Minibinder design against a Planctomycetota tail terminator

The target is a tail terminator protein from a Planctomycetota bacterium, or possibly one domain of it. The binding site is a patch of strands and adjoining loops, and the binder is a helical miniprotein of 63 residues.

Target sequence: MPTTAEIADAVASELRTGPFDPALDPVRAWLPLYDLGEMVDLHVTIVAAGRTIAPACRGAVQVDHRIEVAVQQKVAVEDPALADPILALAEGIAAHLTGRPLAAAPQAQWTKTEHAPFVAPEHLHELRQITSIIIVTYRTWEPA

Starting binder sequence: NRPVEEAYEAVQAQDAEALEALSRRLSPDEVANVAAQLESFDQAGMLDPELKRVYERFKRRHQ

Here is the predicted structure of the unmutated complex.
Amino acid sequence: MPTTAEIADAVASELRTGPFDPALDPVRAWLPLYDLGEMVDLHVTIVAAGRTIAPACRGAVQVDHRIEVAVQQKVAVEDPALADPILALAEGIAAHLTGRPLAAAPQAQWTKTEHAPFVAPEHLHELRQITSIIIVTYRTWEPA
Amino acid sequence: NRPVEEAYEAVQAQDAEALEALSRRLSPDEVANVAAQLESFDQAGMLDPELKRVYERFKRRHQ
Repeated sequence: MPTTAEIADAVASELRTGPFDPALDPVRAWLPLYDLGEMVDLHVTIVAAGRTIAPACRGAVQVDHRIEVAVQQKVAVEDPALADPILALAEGIAAHLTGRPLAAAPQAQWTKTEHAPFVAPEHLHELRQITSIIIVTYRTWEPA
Repeated sequence: NRPVEEAYEAVQAQDAEALEALSRRLSPDEVANVAAQLESFDQAGMLDPELKRVYERFKRRHQ
């Protein structure tokens, strides 16, 4: 039975092999980057963000694993034309993961994709960076 | 996605007839995902004896 960290690794692998041009280089971390600093490249961060455990049947439990995908990049000026391509990529990532089995964790069932915040206003206003957060939830089952 | 949800609903209800009916109408594209999910349910102890027999027939059909 895959752990939440193993599911996060499977999400990273799914994005790395996805239909993105240029190819994504997702990085596993404990938290998304707060301040990109002098890094001007696109950053895709995968976080094992949490678990929810609930009853299933015959004494088994269902485990919902929350995986956070943060899409981040510095923008030189506050201009929608500079932000739109970054946000379109984030939308593409969300669409790619939605309803898709994870090749490296085939037991984990996609259940939900949430795309919020679409733009973190604090990061844009204070740091001149786009931060877009996608949370995908995957379900596994564990014996009694 | 929808076939996996139907499989889970059948297993939650312990409804062998529903699972059998689902297994017969899967397209080839759907089989692998549903099979992985049924194996997960079996490993978690979620299949009663009737459901387990349905799952064994499913595996033989799709070898």

All structures and binding effects described here are computed, and none has been measured.

At the start, helix 3 of the binder lays Q37, F41 and A44 against target W141, with A44 also reaching target E142. On the same helix, Q37 hydrogen-bonds to target Q109 and S40 rests on target Q107. From helix 1, Y8 lies against target W141 and hydrogen-bonds to it and to target Q62, while V4 meets target Q109, as does the binder's N1. In the binder's loops, Q14 and G45 engage target R58, and M46 sits among target C57, A60 and W141.

Each mutant carries one change to the binder and is compared with the incumbent, meaning the best design so far.

1. Q43L appears highly detrimental to predicted binding. Q43, on helix 3, only grazes target Q107 and P143, yet with leucine there the binder cannot be placed reliably. The change removes a polar amide from the rim of the interface, but such light contacts do not explain so large a loss.

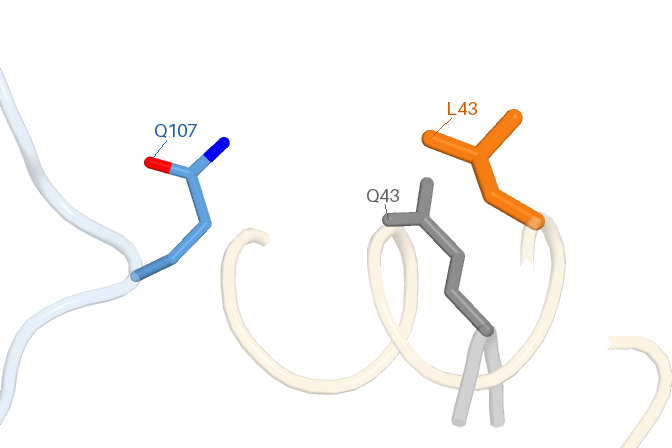
Q43L beside target Q107, with the old side chain in gray, the new one in orange and the target in blue. These views use one predicted model apiece and draw its polar contacts as dashes; a bond that most other predictions lack is treated as absent in the text.

2. With M46W in place, the binder is predicted to fall far short of the incumbent. The loop methionine nestles against target C57, A60 and W141, whereas the mutant has no dependable binding geometry. A flexible, unbranched side chain can adapt to this nonpolar niche, and a rigid indole is probably too bulky for it.

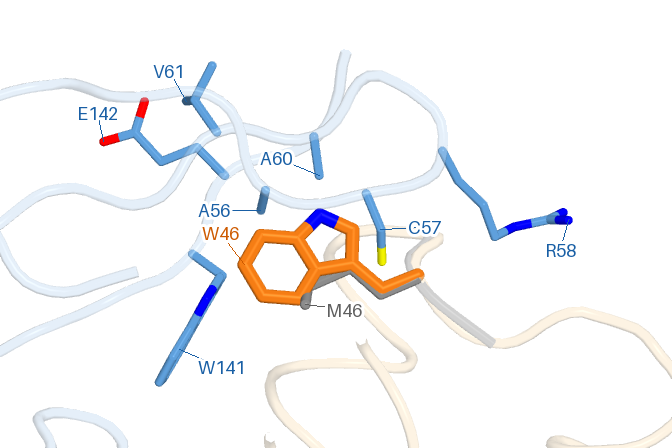
M46W overlaid on the earlier pose, among target residues including C57, R58, A60 and W141.

3. According to the structural model, Q12Y greatly decreases binding to the target. Q12, on helix 1, lightly brushes target A56 and C57, and tyrosine leaves the arrangement of the complex uncertain. There may be too little room for a ring between the helix and this target strand.

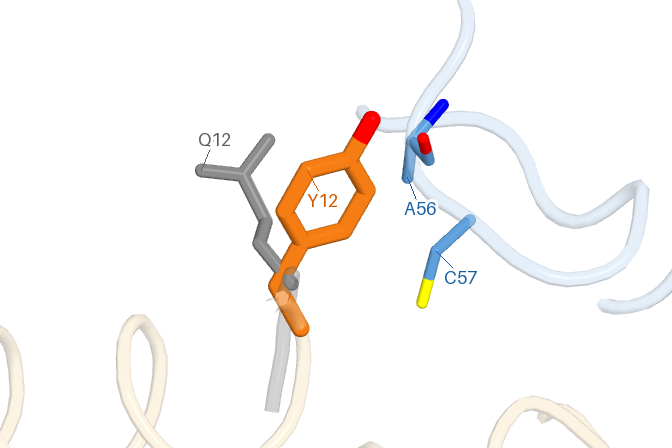
Q12Y overlaid on the earlier pose, next to target A56 and C57.

4. There is reason to expect that L47Y makes binding much weaker. L47 lies in the loop after helix 3, just within reach of target R58, and the mutant finds no convincing placement. Since leucine does so little at the interface, its role may be to support the loop that presents G45 and M46.

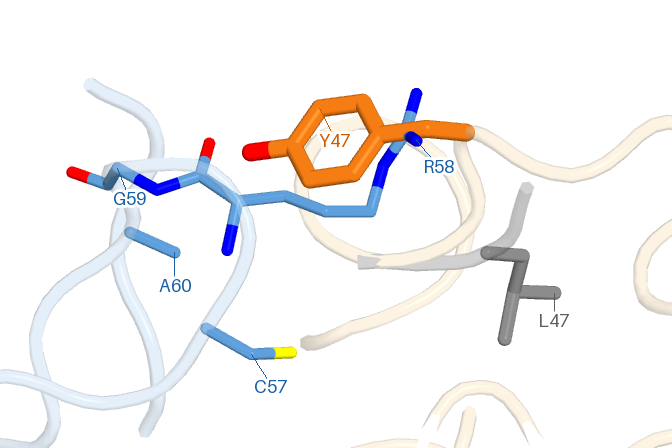
L47Y overlaid on the earlier pose, near target C57, R58, G59 and A60.

5. Set against the incumbent, L47D is predicted to be far worse. Aspartate could in principle pair with target R58, which leucine only skims, but no reliable complex emerges. With both an aromatic and an acidic replacement faring badly, the loop plausibly depends on leucine's aliphatic shape.

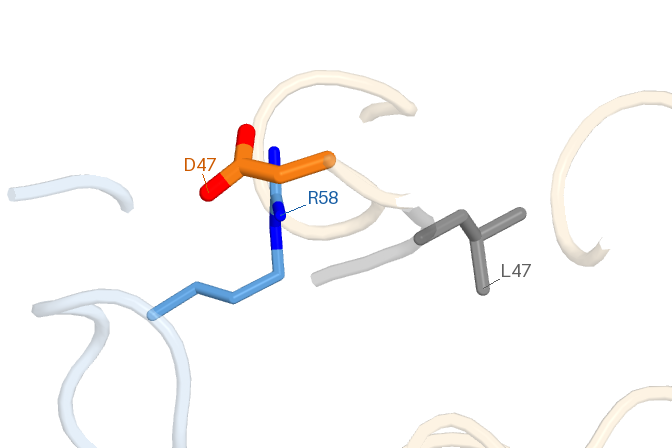
L47D overlaid on the earlier pose, beside target R58.

6. Q12D appears detrimental to modelled binding. The shorter side chain keeps a faint contact with target C57 but no longer reaches A56, and binder Y8 loses its hydrogen bond to target Q62. Y8 is one helical turn away, so the cost may come from disturbing this neighbor.

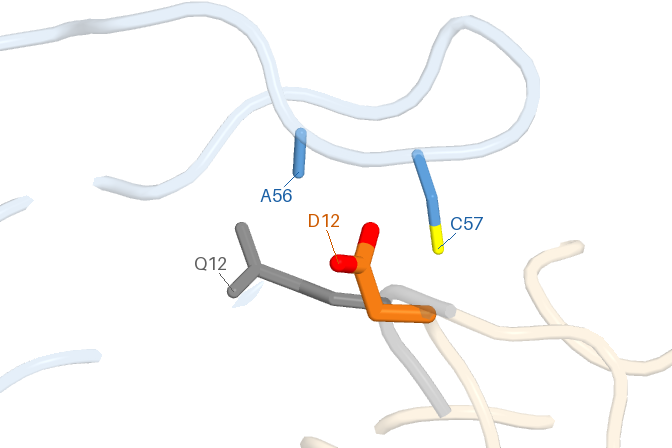
Q12D with target A56 and C57.

7. With Q14F in place, the binder is expected to underperform the incumbent by a wide margin. Q14, in the loop after helix 1, lies against target R58. Aromatic rings can stack on arginine, but this mutant has no well-defined position on the target, suggesting that a flexible polar side chain suits the spot better.

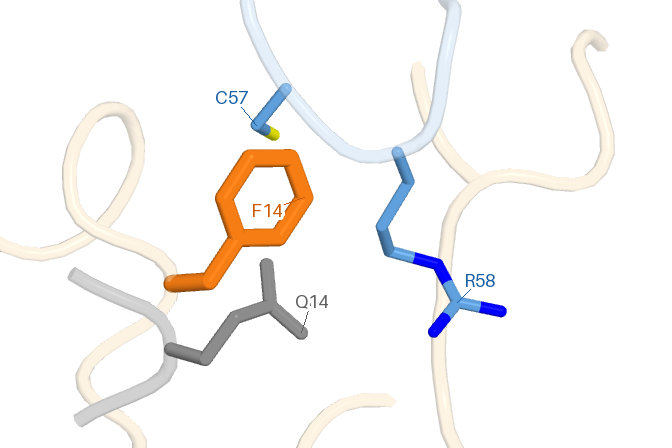
Q14F overlaid on the earlier pose, near target C57 and R58.

8. According to the structural model, V4Y increases binding to the target. Both valine and tyrosine rest against target Q109 from the start of helix 1. Tyrosine offers a broader surface and a polar hydroxyl, either of which might suit a glutamine neighbor, though the unchanged contact does not settle the reason. V4Y is carried forward.

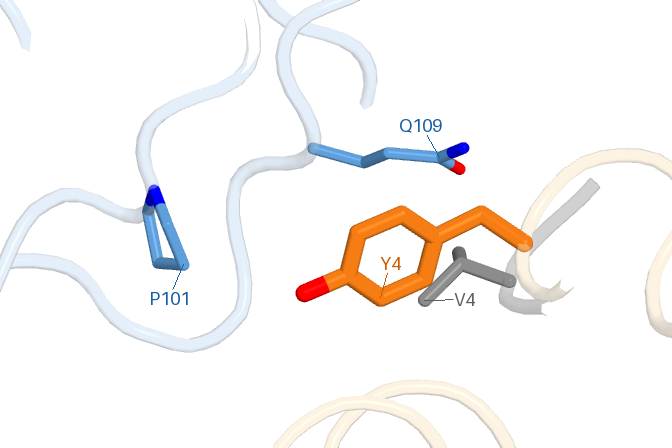
V4Y with target P101 and Q109.

9. F41K can be expected to make binding much weaker than that of the new incumbent. F41, on helix 3, sets its ring against target W141, and with lysine the binder has no trustworthy placement. The likely cause is the exchange of an aromatic contact for a charge that is costly to bury.

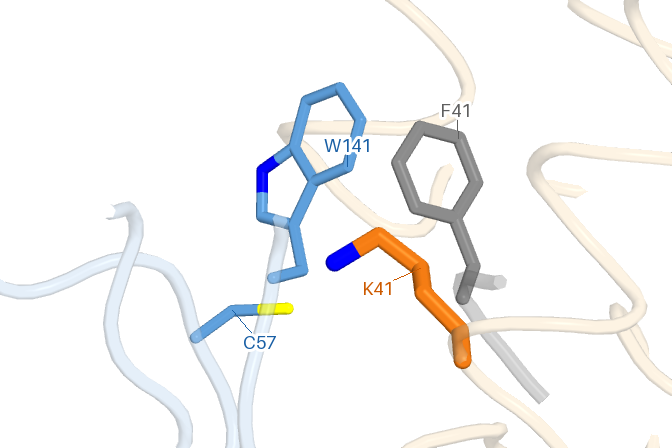
F41K overlaid on the earlier pose, beside target C57 and W141.

10. Compared with the incumbent carrying Y4, L47Y is computed to be far worse. Leucine again makes only glancing contact with target R58, and tyrosine again leaves the complex unresolved. The gain at position 4 apparently does not offset whatever the loop loses.

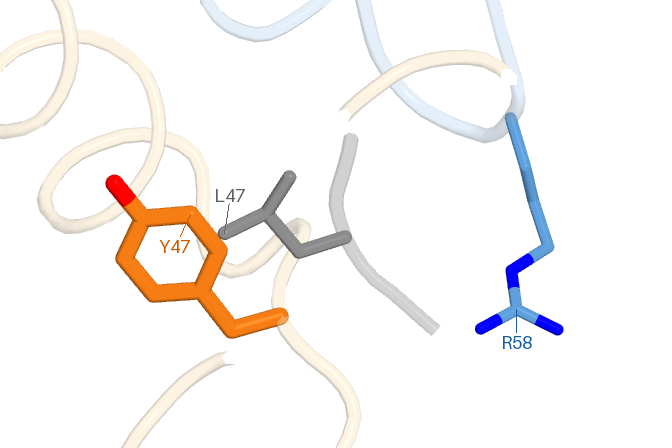
L47Y with target R58.

11. Y8L appears harmful to predicted binding. Leucine still lies against target W141 but cannot form tyrosine's hydrogen bonds to target Q62 and W141. Binder Q14 and G45 also lose their hold on target R58. Binder Q12 gains a hydrogen bond to the backbone of target A56, and S40 settles against target Q107, without making up the difference. Nonpolar contact alone seems insufficient at position 8.

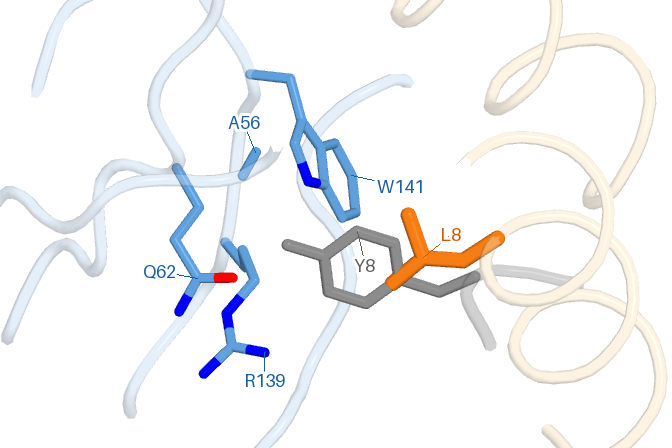
Y8L among target A56, Q62, R139 and W141.

12. With A36I in place, the binder is predicted to outperform the incumbent. Alanine on helix 3 scarcely reaches target P106, while isoleucine fits against both P106 and Q107. The larger hydrophobic side chain probably fills a gap beside this target loop, where the proline ring offers a nonpolar surface. A36I joins V4Y in the incumbent.

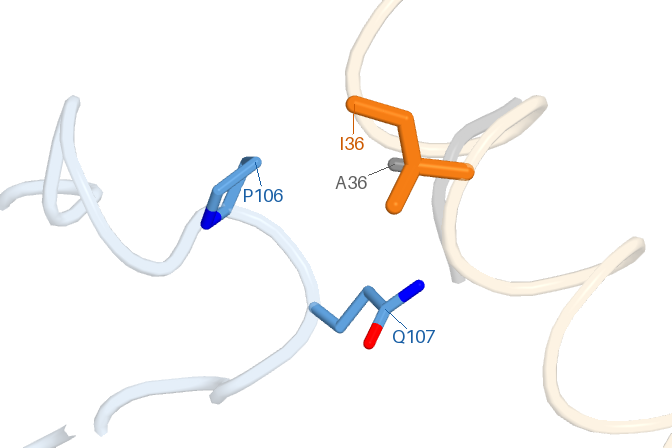
A36I with target P106 and Q107.

13. According to the structural model, S40Q decreases binding. In this incumbent, the serine on helix 3 is only marginally in contact with target M1 and Q107. Glutamine presses against target M1, Q107, T140 and W141 and hydrogen-bonds to the backbones of Q107 and W141, but binder Q37 loses its contact with W141. The longer side chain may crowd out its neighbor, a reminder that added contacts need not improve a design.

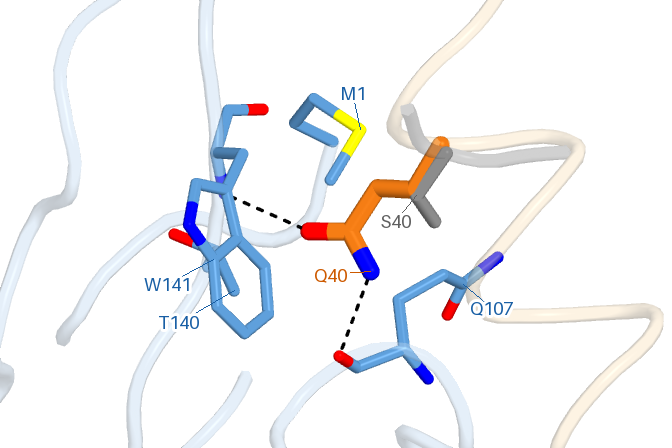
S40Q among target M1, Q107, T140 and W141.

14. There is reason to expect that Q12D, now combined with Y4 and I36, makes binding much weaker. Glutamine still only brushes target A56 and C57, but this time the aspartate mutant cannot be positioned with any certainty. The direction agrees with mutant 6, and a charge may be poorly accommodated beside these small, largely nonpolar residues.

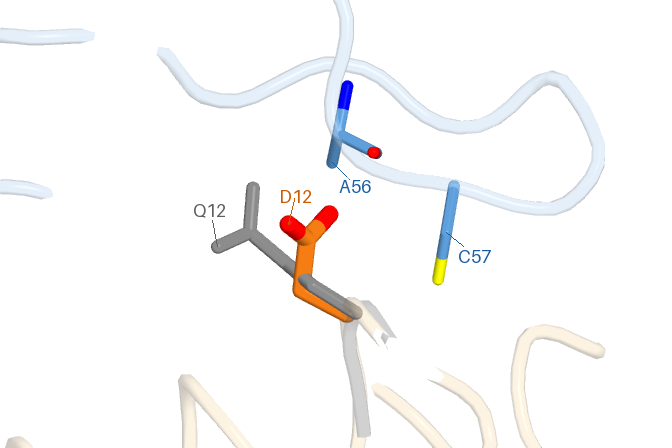
Q12D overlaid on the earlier pose, next to target A56 and C57.

15. Against the incumbent carrying Y4 and I36, F41K is predicted to be far worse. As in mutant 9, removing the ring that meets target W141 leaves no credible complex. The extra nonpolar contact at position 36 does not seem to substitute for it.

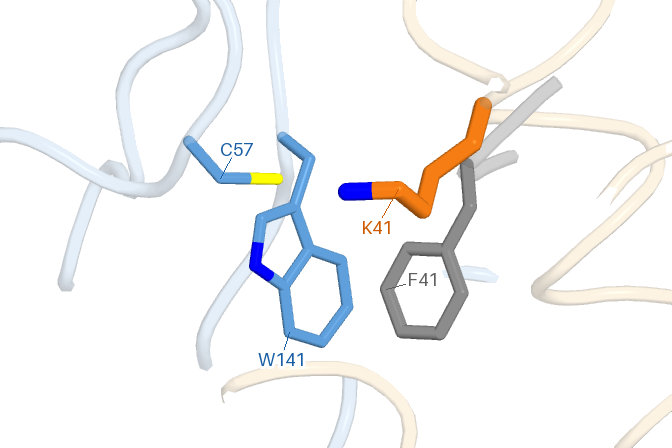
F41K overlaid on the earlier pose, with target C57 and W141.

16. Y8L appears severely detrimental to computed binding in this background. Tyrosine here contacts target A56 and W141 and hydrogen-bonds to Q62 and W141. Leucine, which still allowed a defined complex in mutant 11, now does not. Both results point to a need for tyrosine's combination of ring and hydroxyl.

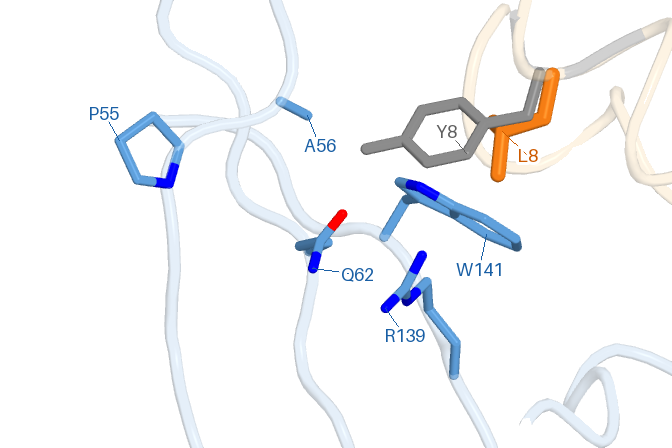
Y8L overlaid on the earlier pose, among target P55, A56, Q62, R139 and W141.

17. With Q37I in place, the binder is expected to trail the incumbent badly. Q37 extends from helix 3 to lie against target W141, and the mutant's binding mode is uncertain. Isoleucine is shorter and branches near the backbone, so it may lack the reach, as well as the polarity that suits nearby target Q107 and Q109.

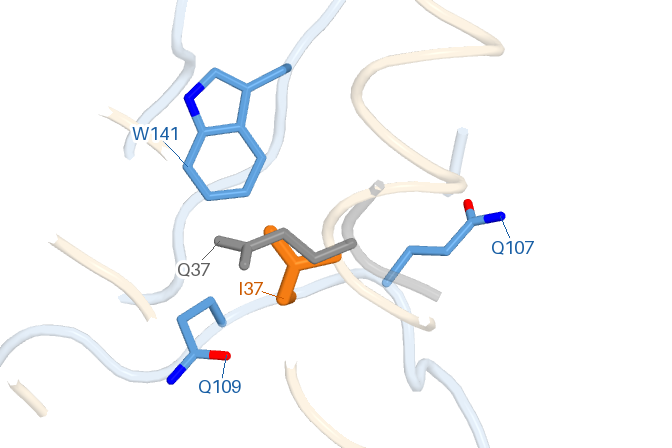
Q37I with target Q107, Q109 and W141.

18. According to the structural model, Q12F sharply decreases binding. Phenylalanine sits firmly on target C57, where glutamine only skims A56 and C57. Binder Y4 gains contact with target W141, and Q37 gains a hydrogen bond to the backbone of target Q107. However, Y8 loses its hydrogen bonds to target Q62 and W141, and Y4 loses the bond it makes in the incumbent to the backbone of target W110. The ring probably pushes helix 1 out of position, which would also fit Q12Y.

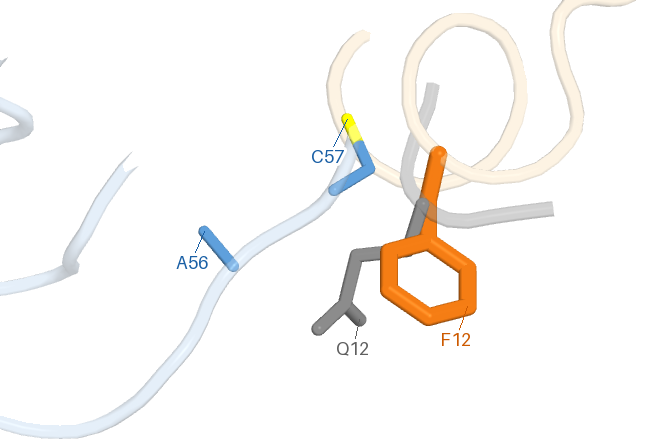
Q12F with target A56 and C57.

19. There is reason to expect that Y4D makes binding stronger. Tyrosine lies against target Q109 and hydrogen-bonds to the W110 backbone, whereas aspartate only grazes those residues. In exchange, binder R2 comes to rest on target W110, and Q37 on target Q109. A small side chain may let these other residues close in. Both tyrosine and aspartate are more polar than the original valine, which may also matter. Y4D is kept.

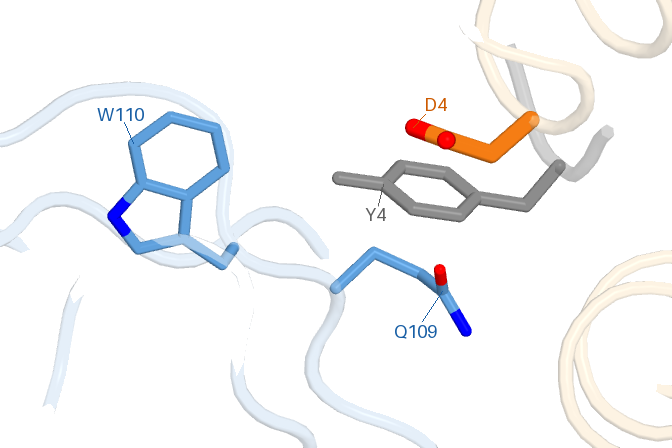
Y4D with target Q109 and W110.

The best design overall is mutant 19, which differs from the start by V4D and A36I. It is predicted to bind far better than the starting design, and its interface is modelled with confidence.

Final binder sequence: NRPDEEAYEAVQAQDAEALEALSRRLSPDEVANVAIQLESFDQAGMLDPELKRVYERFKRRHQ

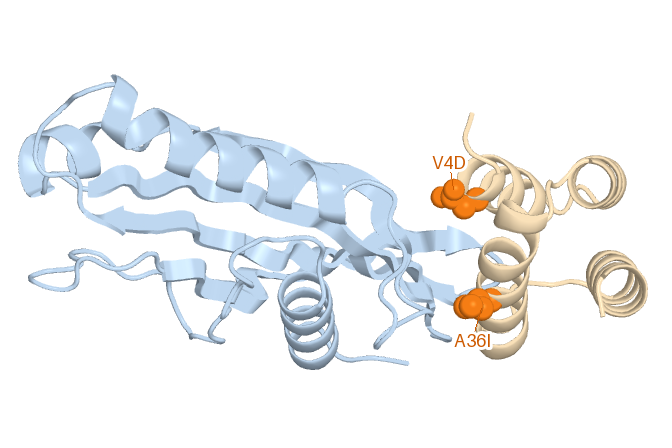
The whole final complex, with the target in pale blue, the binder in pale orange and the changed side chains, D4 and I36, as orange spheres.

The predictions favor a binder that surrounds target W141 with Y8, Q37, F41, A44 and M46. Among the residues compared, position 8 does best with tyrosine, which also hydrogen-bonds to target Q62. Position 41 calls for an aromatic ring, position 37 for a long polar side chain, and position 46 for a flexible hydrophobic one. Around this center, binder Q14 and the G45 backbone hold target R58, N33 hydrogen-bonds to target Q109, and R2 covers target W110. A larger aliphatic residue is favored at position 36, against target P106 and Q107, and a small polar one such as aspartate at position 4.

The predictions disfavor lysine at 41, leucine at 8, isoleucine at 37, aromatic rings at 12, 14, 46 or 47, and aspartate at 12 or 47. Binder Q12, S40, Q43 and L47 touch the target only lightly, yet each fares better than every replacement tried. New contacts that come at the expense of those made by Y8 or Q37 with target W141 are predicted to be a poor trade.